The target is a RAMA domain-containing protein from an Alphaproteobacteria bacterium.

Target sequence: MTPIASPDLLATQPKRAKPKVPFGSLIERGMIQPGDVLFDSKRRFTARVRADGSLVTDNSESGSIHSLGAKLQSLPSCNGWTFWHITHDGKDVPIDSFRDEVRAADEGNA

Starting nanobody, numbered sequentially along the chain: EVQLVESGGGVVQPGGSLRLSCVASRIDYILGIMAWYRQTPGNQRDWLATIWTGGSTEYADSVKGRFTVSRDNAKNTVYLQMNSLRPEDTALYYCRDQLGGYWGQGTLVTVSS

Computed backbone of the complex, before any changes:
Amino acid sequence: MTPIASPDLLATQPKRAKPKVPFGSLIERGMIQPGDVLFDSKRRFTARVRADGSLVTDNSESGSIHSLGAKLQSLPSCNGWTFWHITHDGKDVPIDSFRDEVRAADEGNA
Amino acid sequence: EVQLVESGGGVVQPGGSLRLSCVASRIDYILGIMAWYRQTPGNQRDWLATIWTGGSTEYADSVKGRFTVSRDNAKNTVYLQMNSLRPEDTALYYCRDQLGGYWGQGTLVTVSS
Repeated sequence: MTPIASPDLLATQPKRAKPKVPFGSLIERGMIQPGDVLFDSKRRFTARVRADGSLVTDNSESGSIHSLGAKLQSLPSCNGWTFWHITHDGKDVPIDSFRDEVRAADEGNA
Repeated sequence: EVQLVESGGGVVQPGGSLRLSCVASRIDYILGIMAWYRQTPGNQRDWLATIWTGGSTEYADSVKGRFTVSRDNAKNTVYLQMNSLRPEDTALYYCRDQLGGYWGQGTLVTVSS
């Protein structure tokens, strides 16, 4: 049995990428609507959803879910999918939770 | 749990004005970030205006310059002043607390001669 450099190959195998779910598709599907207000887990920051998928604050700062989240926190980057939350069925949920619903629906459709 | 109650709807001629009100049913409830929406049969609700807790306001292009949202925190009430009404403004109008996710029952506005 010839040992190959299999341990090195196994350590870095690429995984199949999840289908991209842009934030705008949640709006198109009606899961999040223009006019909805998003907030962080501690409710320090709030922003309104625009029809084009951008967010805007009460003092007119705007950006993507990622860039606005980073700007508000004074950070170089932000994962807006886990940073932003919405009230859904009486509970605060990260907006990422709607992405999994879209992926499941699209895979079921295939 | 919390009920928002809209009022002030009715029938008005084109070019007329109406003032809608929205008040929370619970005396201990404090209105947060409030918005107005409207809905016609067979369509989703359309966002019209937002008033933030600090009093700043935003409007959809379709109503900018004709509608004004305001709040009276002492009365726990939000208003929508609607001027220069058009037949396409005929709809069921809702207020919403954006952080709590509460909707009112709606008040009907009919713009007709």

All structures and effects reported here come from computational prediction, and none has been measured.

## Design 1: I33T

With I33T in CDR1, the predicted complex seems far more loosely bound. The binder's I33 packs against target V37 and T46, whereas the threonine variant cannot be placed on the target with confidence. A smaller, more polar side chain probably covers this patch poorly, and the starting sequence remains the working design.

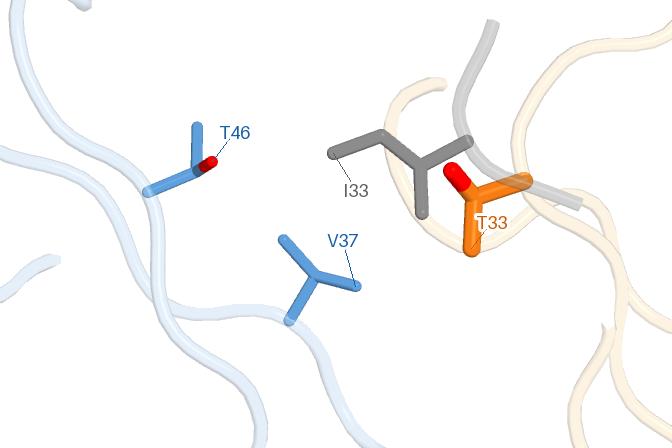
I33T beside target V37 and T46, with the old side chain in gray, the new one in orange and target residues in blue. The close-ups each come from a single predicted structure, whose polar contacts are dashed; some don't hold up in repeat predictions, and the text doesn't count them.

## Design 2: T50L

The CDR2 mutation T50L is expected to strengthen the complex. Threonine only grazes target R48, but leucine packs against it, plausibly because its longer hydrocarbon side chain can reach the arginine's aliphatic stem. Elsewhere, binder R45 gains a backbone hydrogen bond to target Q33, binder Y37 loses its bond to the backbone of target G35, and binder W52 leaves target T46. T50L enters the working design.

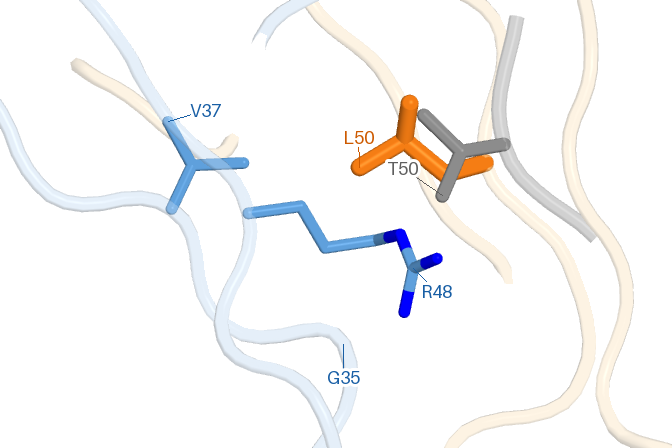
T50L with target G35, V37 and R48.

## Design 3: G101R

Predicted affinity is essentially unaltered by G101R in CDR3. Where glycine hardly touches target T87, arginine hydrogen-bonds to the backbone of target M31 and T87, forms a salt bridge with D36 and packs on I86 and T87. Binder W52 also regains target T46. However, binder Y37, R45 and L99 lose hydrogen bonds to target D36, Q33 and R43, respectively. The gains and losses may cancel, and the mutation is not kept.

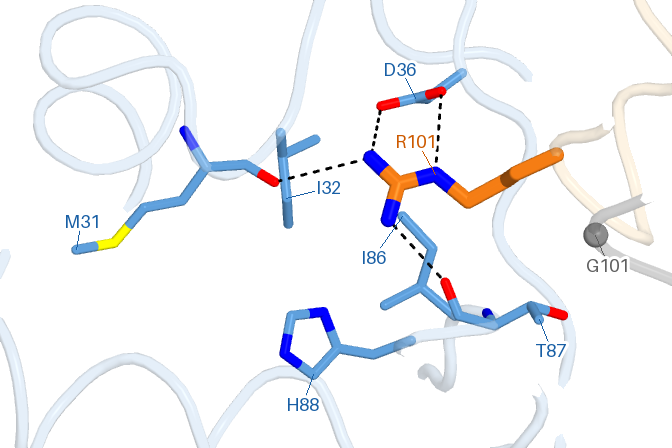
G101R with target M31, I32, D36, I86, T87 and H88.

## Design 4: G101N

The G101N variant is predicted to bind about as tightly as the working design. Asparagine packs on target T87, and binder W52 and L99 both reach target T46, but the hydrogen bonds lost with arginine are lost again. Added contact here appears to come at a cost elsewhere, and glycine stays.

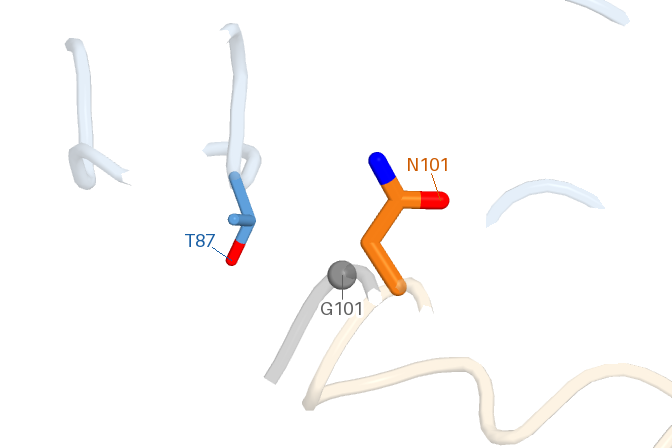
G101N beside target T87.

## Design 5: E58D

With E58D in CDR2, the modelled complex seems more tightly bound. Both acidic residues pack on target R48 and form a salt bridge with it, while binder L99 now also packs on target T46. Aspartate, shorter by a methylene, may hold the charge in place with less flexibility, although the contacts do not establish this. E58D joins T50L in the working design.

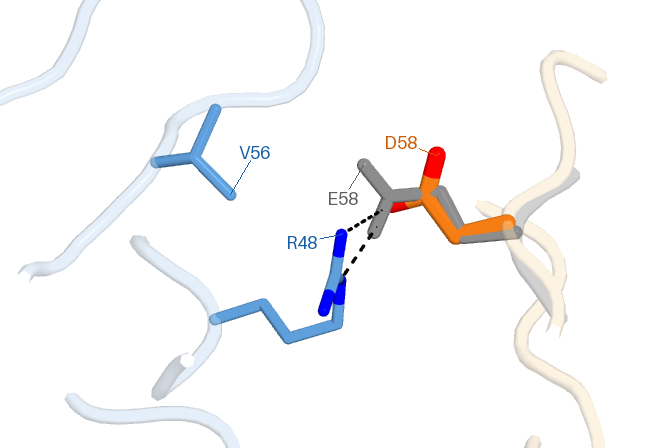
E58D with target R48 and V56.

## Design 6: G101T

G101T is expected to weaken the complex and is set aside. Glycine's marginal contact with target T87 gives way to no stable target contact at all. So small a change hardly explains the result, though a β-branched residue may constrain the loop in a way that glycine, arginine and asparagine do not.

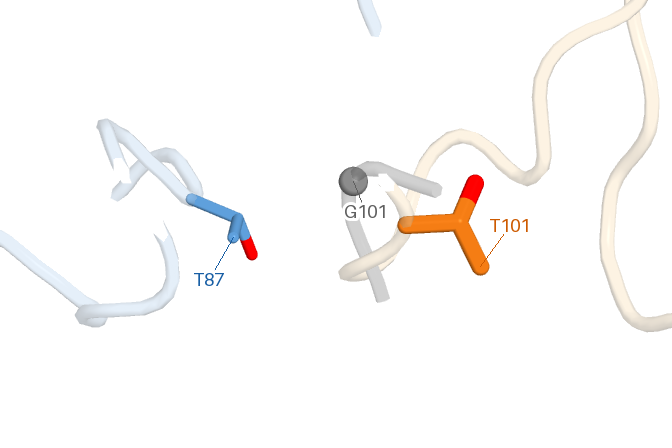
G101T near target T87.

## Design 7: L99F

Predicted affinity is compromised by L99F in CDR3. Phenylalanine retains leucine's packing on target F39 and T46 and its backbone hydrogen bonds to R43 and T87, and it adds packing on R43. No lost contact accounts for the decline, but the rigid ring may fit less comfortably. Leucine is retained.

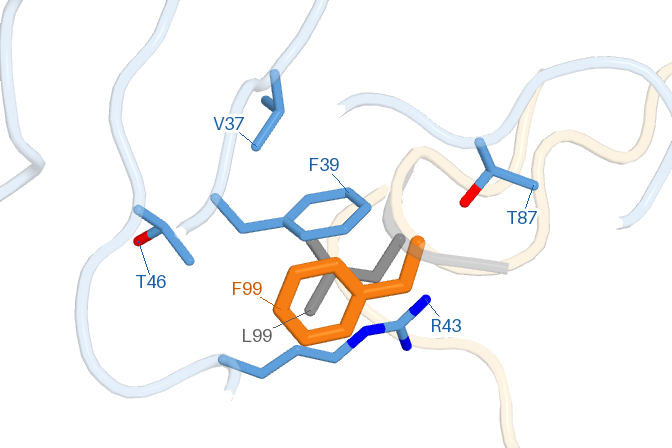
L99F among target V37, F39, R43, T46 and T87.

## Design 8: D58S

The binder's D58S variant is predicted to bind far less tightly than the working design. Serine still packs on target R48 but cannot form the salt bridge, and renewed contact between binder W52 and target T46 does not compensate. The negative charge therefore appears to matter more than simple proximity, and aspartate stays.

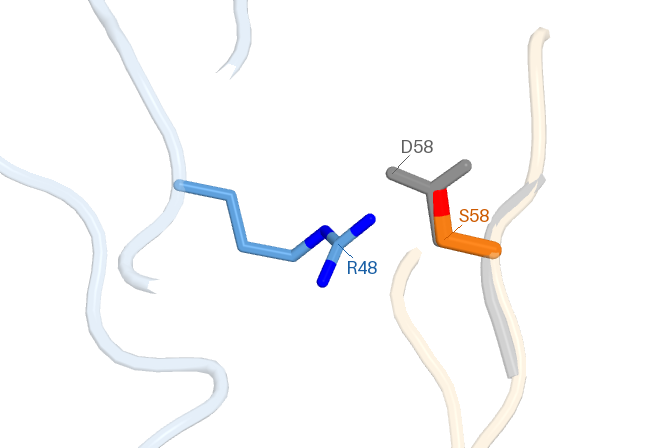
Binder D58S beside target R48.

## Design 9: D58I

With D58I in the binder, the computed complex seems much more loosely bound. Aspartate's packing and salt bridge with target R48 give way to a model with no reliable binding arrangement. A hydrophobic side chain apparently cannot stand in for the charge, and the mutation is discarded.

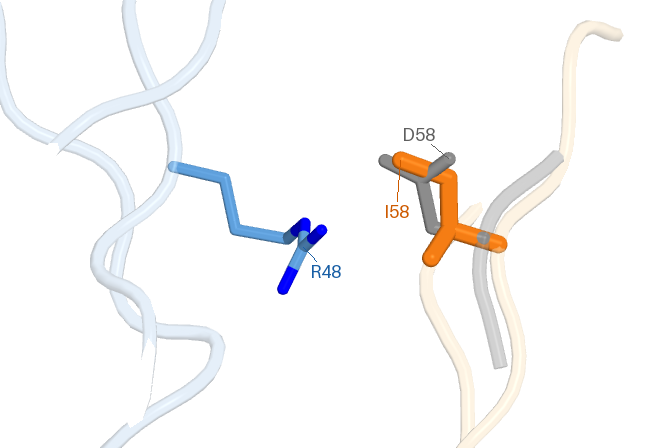
Binder D58I with target R48.

## Design 10: W52N

W52N in CDR2 is expected to weaken the complex severely. Tryptophan lies across target A47, R48, T57 and D58, whereas the asparagine variant has no dependable placement. A small polar amide probably cannot replace the broad face of the indole ring, so W52 remains.

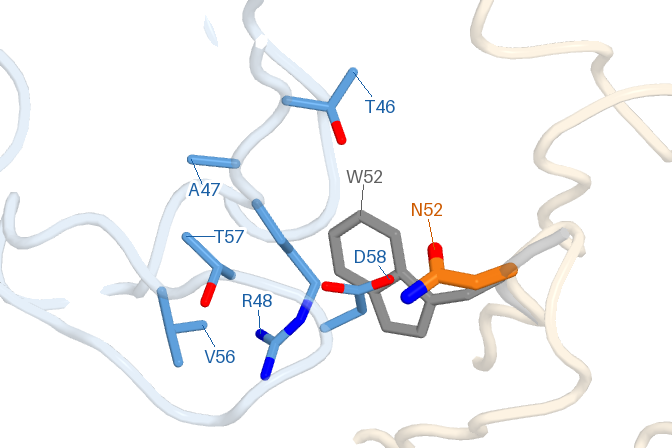
W52N, laid onto the earlier design's pose, with target T46, A47, R48, V56, T57 and D58.

## Design 11: L99V

Predicted affinity is about the same with L99V. Valine keeps the packing on target F39 and the backbone hydrogen bond to T87. It loses T46 and packs on R43 instead of hydrogen-bonding to it, while binder W52 picks up target T46. A smaller aliphatic residue thus seems adequate, but it offers no advantage and is not adopted.

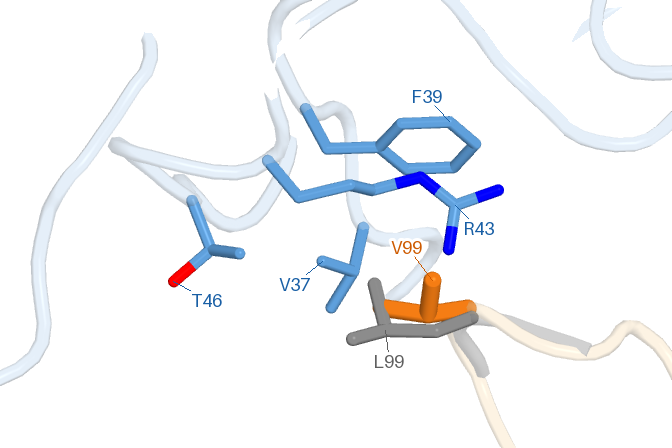
L99V among target V37, F39, R43 and T46.

## Design 12: D58N

The binder's D58N variant is predicted to bind much less tightly than the working design. Asparagine has nearly the shape of aspartate but lacks the charge for a salt bridge with target R48, and its complex cannot be modelled confidently. This close comparison points to charge as the requirement, and aspartate is kept.

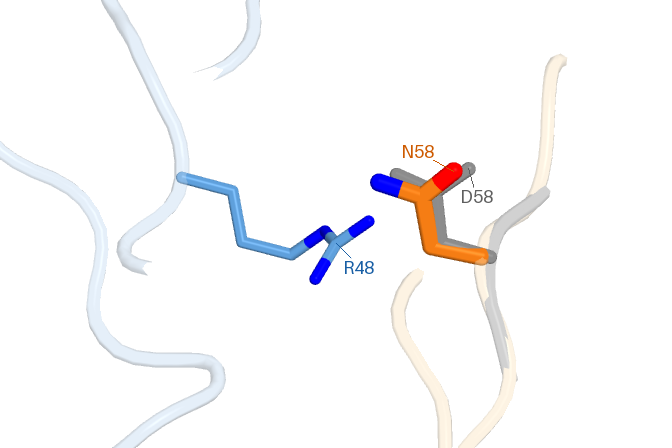
Binder D58N, laid onto the earlier design's pose, beside target R48.

## Design 13: S56A

With S56A in CDR2, the modelled complex seems just as tightly bound. Serine and alanine alike only brush target D58, and binder W52 regains target T46. Although serine hydrogen-bonds to the backbone of target D58 in the starting complex, that bond is already absent from the working design, which may explain why the hydroxyl is dispensable. The mutation is not carried forward.

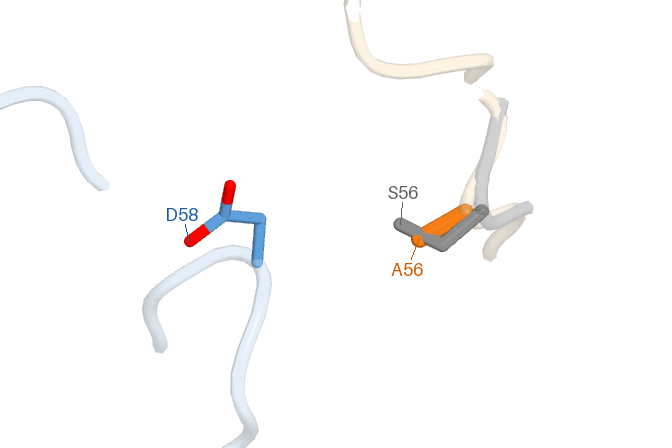
S56A beside target D58.

## Design 14: G100S

G100S in CDR3 is expected to leave the strength of the complex essentially unchanged. Neither residue does more than skim target T87, while contact with target T46 passes from binder L99 to W52. The position appears peripheral enough to accept a small side chain, and the working design keeps glycine.

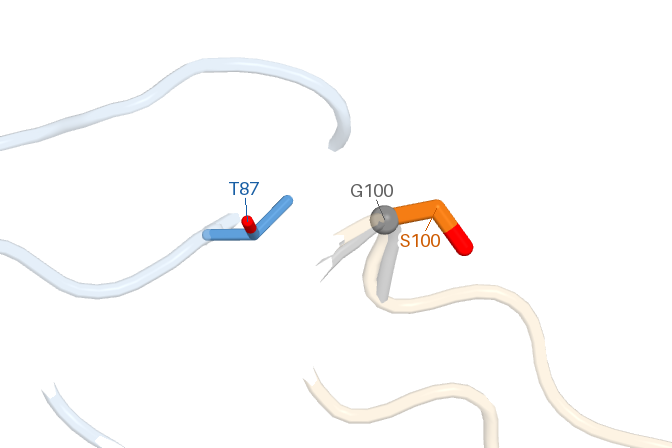
G100S near target T87.

## Design 15: W52Y

Predicted affinity is severely compromised by W52Y. Tyrosine packs only on target D58, giving up tryptophan's contacts with A47, R48 and T57, and binder I33 and L99 both lose target T46. Aromatic character alone seems insufficient. Taken with W52N, this suggests that the full breadth of the indole is needed, and tryptophan stays.

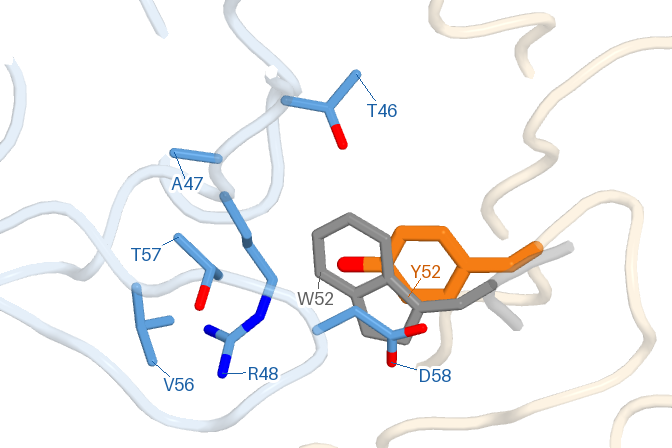
W52Y with target T46, A47, R48, V56, T57 and D58.

## Design 16: L99G

The L99G variant is predicted to bind far less tightly than the working design and is discarded. The backbone hydrogen bonds to target R43 and T87 survive, but packing on F39 and T46 disappears with the side chain. Since valine is tolerated without touching T46, the likelier causes are the loss of cover over F39 and the added flexibility of glycine.

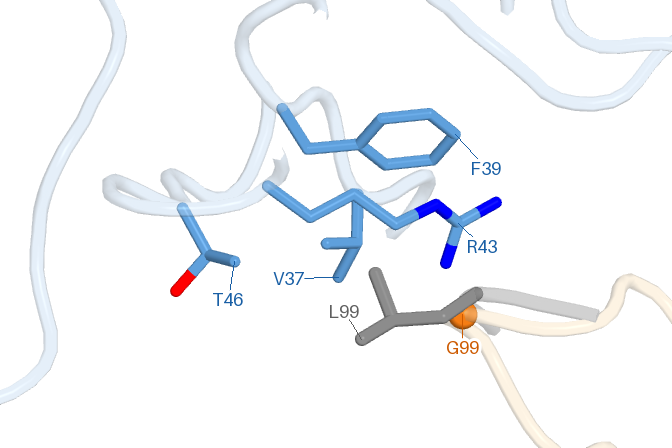
L99G among target V37, F39, R43 and T46.

## Design 17: Q98Y

With Q98Y in CDR3, the predicted complex seems far more loosely bound. Tyrosine preserves glutamine's hydrogen bond to the backbone of target G35 and its packing on V37, and adds packing on G35 and D36. Binder W52 regains target T46, but binder R45 loses its backbone hydrogen bond to target Q33, and L99 loses both its packing on target T46 and its backbone bond to T87. The bulky ring may displace its neighbours, and glutamine is retained.

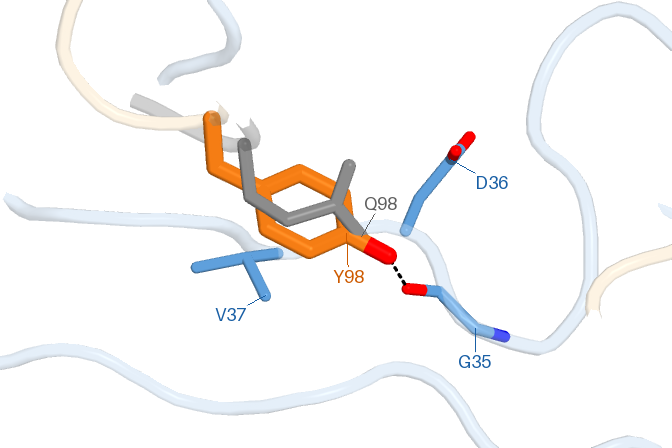
Q98Y with target G35, D36 and V37.

## Design 18: D58R

The binder mutation D58R is expected to weaken the complex greatly. The salt bridge with target R48 is gone, and the nanobody adopts a different pose, in which the new arginine packs on and hydrogen-bonds to target Q33 and pairs with D36. Repulsion from R48 plausibly disfavors the original arrangement. The new contacts do not make up for its loss, and aspartate remains.

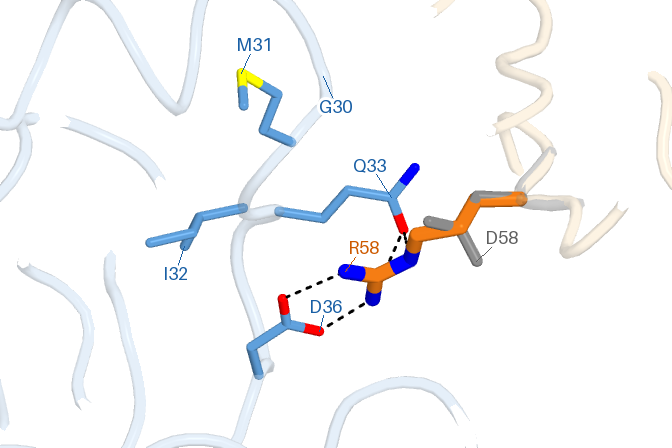
Binder D58R, with the old binder laid onto the new pose, near target G30, M31, I32, Q33 and D36.

## Design 19: L50V

Predicted affinity is reduced by L50V, which is not kept. Valine, like the original threonine, scarcely reaches target R48. Binder R45 also loses its backbone hydrogen bond to target Q33, and binder L99 leaves target T46. Because valine is hydrophobic but shaped like threonine, leucine's advantage probably depends on its reach.

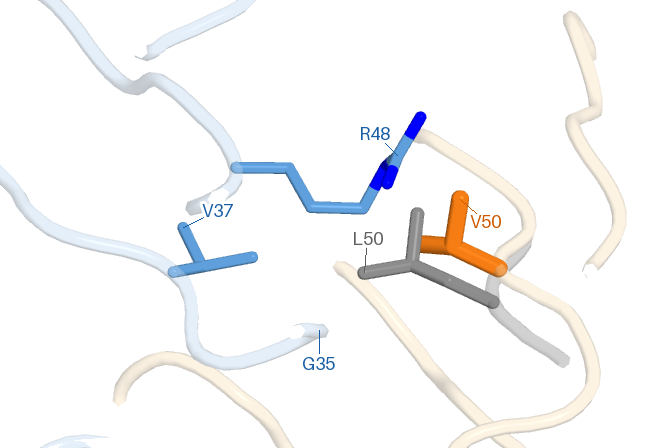
L50V with target G35, V37 and R48.

## The final design and the target's preferences

The best design carries T50L and E58D. It has a confidently modelled interface and is predicted to bind far more tightly than the starting nanobody.

Final sequence: EVQLVESGGGVVQPGGSLRLSCVASRIDYILGIMAWYRQTPGNQRDWLALIWTGGSTDYADSVKGRFTVSRDNAKNTVYLQMNSLRPEDTALYYCRDQLGGYWGQGTLVTVSS

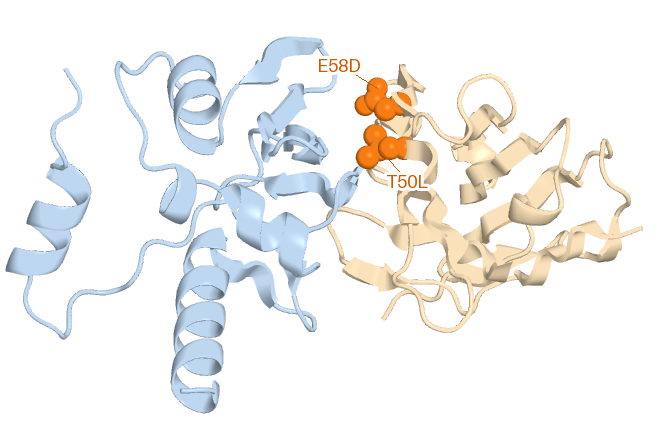
The whole final complex, with the target in pale blue, the binder in pale orange and the side chains changed by T50L and E58D as orange spheres.

The predictions favor a binder that surrounds R48, on one of the target's strands, with complementary side chains. Binder position 58 needs a negative charge, with aspartate preferred to glutamate. Position 50 favors leucine, which is long enough to pack on the arginine, and position 52 favors tryptophan, which spans target A47, R48, T57 and D58.

Nearby, the models favor isoleucine at binder position 33 over target V37 and T46, leucine or valine at 99 against target F39, and glutamine at 98 beside target G35 and V37. Binder Y37 and R96 engage target D36, and binder W47 packs on target P34, G35 and R48, although these binder residues are untested by mutation. Positions 56 and 100 tolerate the small substitutions tried, and 101 accepts arginine or asparagine without benefit.

The changes predicted to be unfavorable are a neutral or positive residue at binder position 58, smaller residues at 33, 50 or 52, glycine at 99, threonine at 101, and aromatic bulk at 98 or 99. In CDR3 especially, a side chain that makes more contacts need not improve the predicted complex.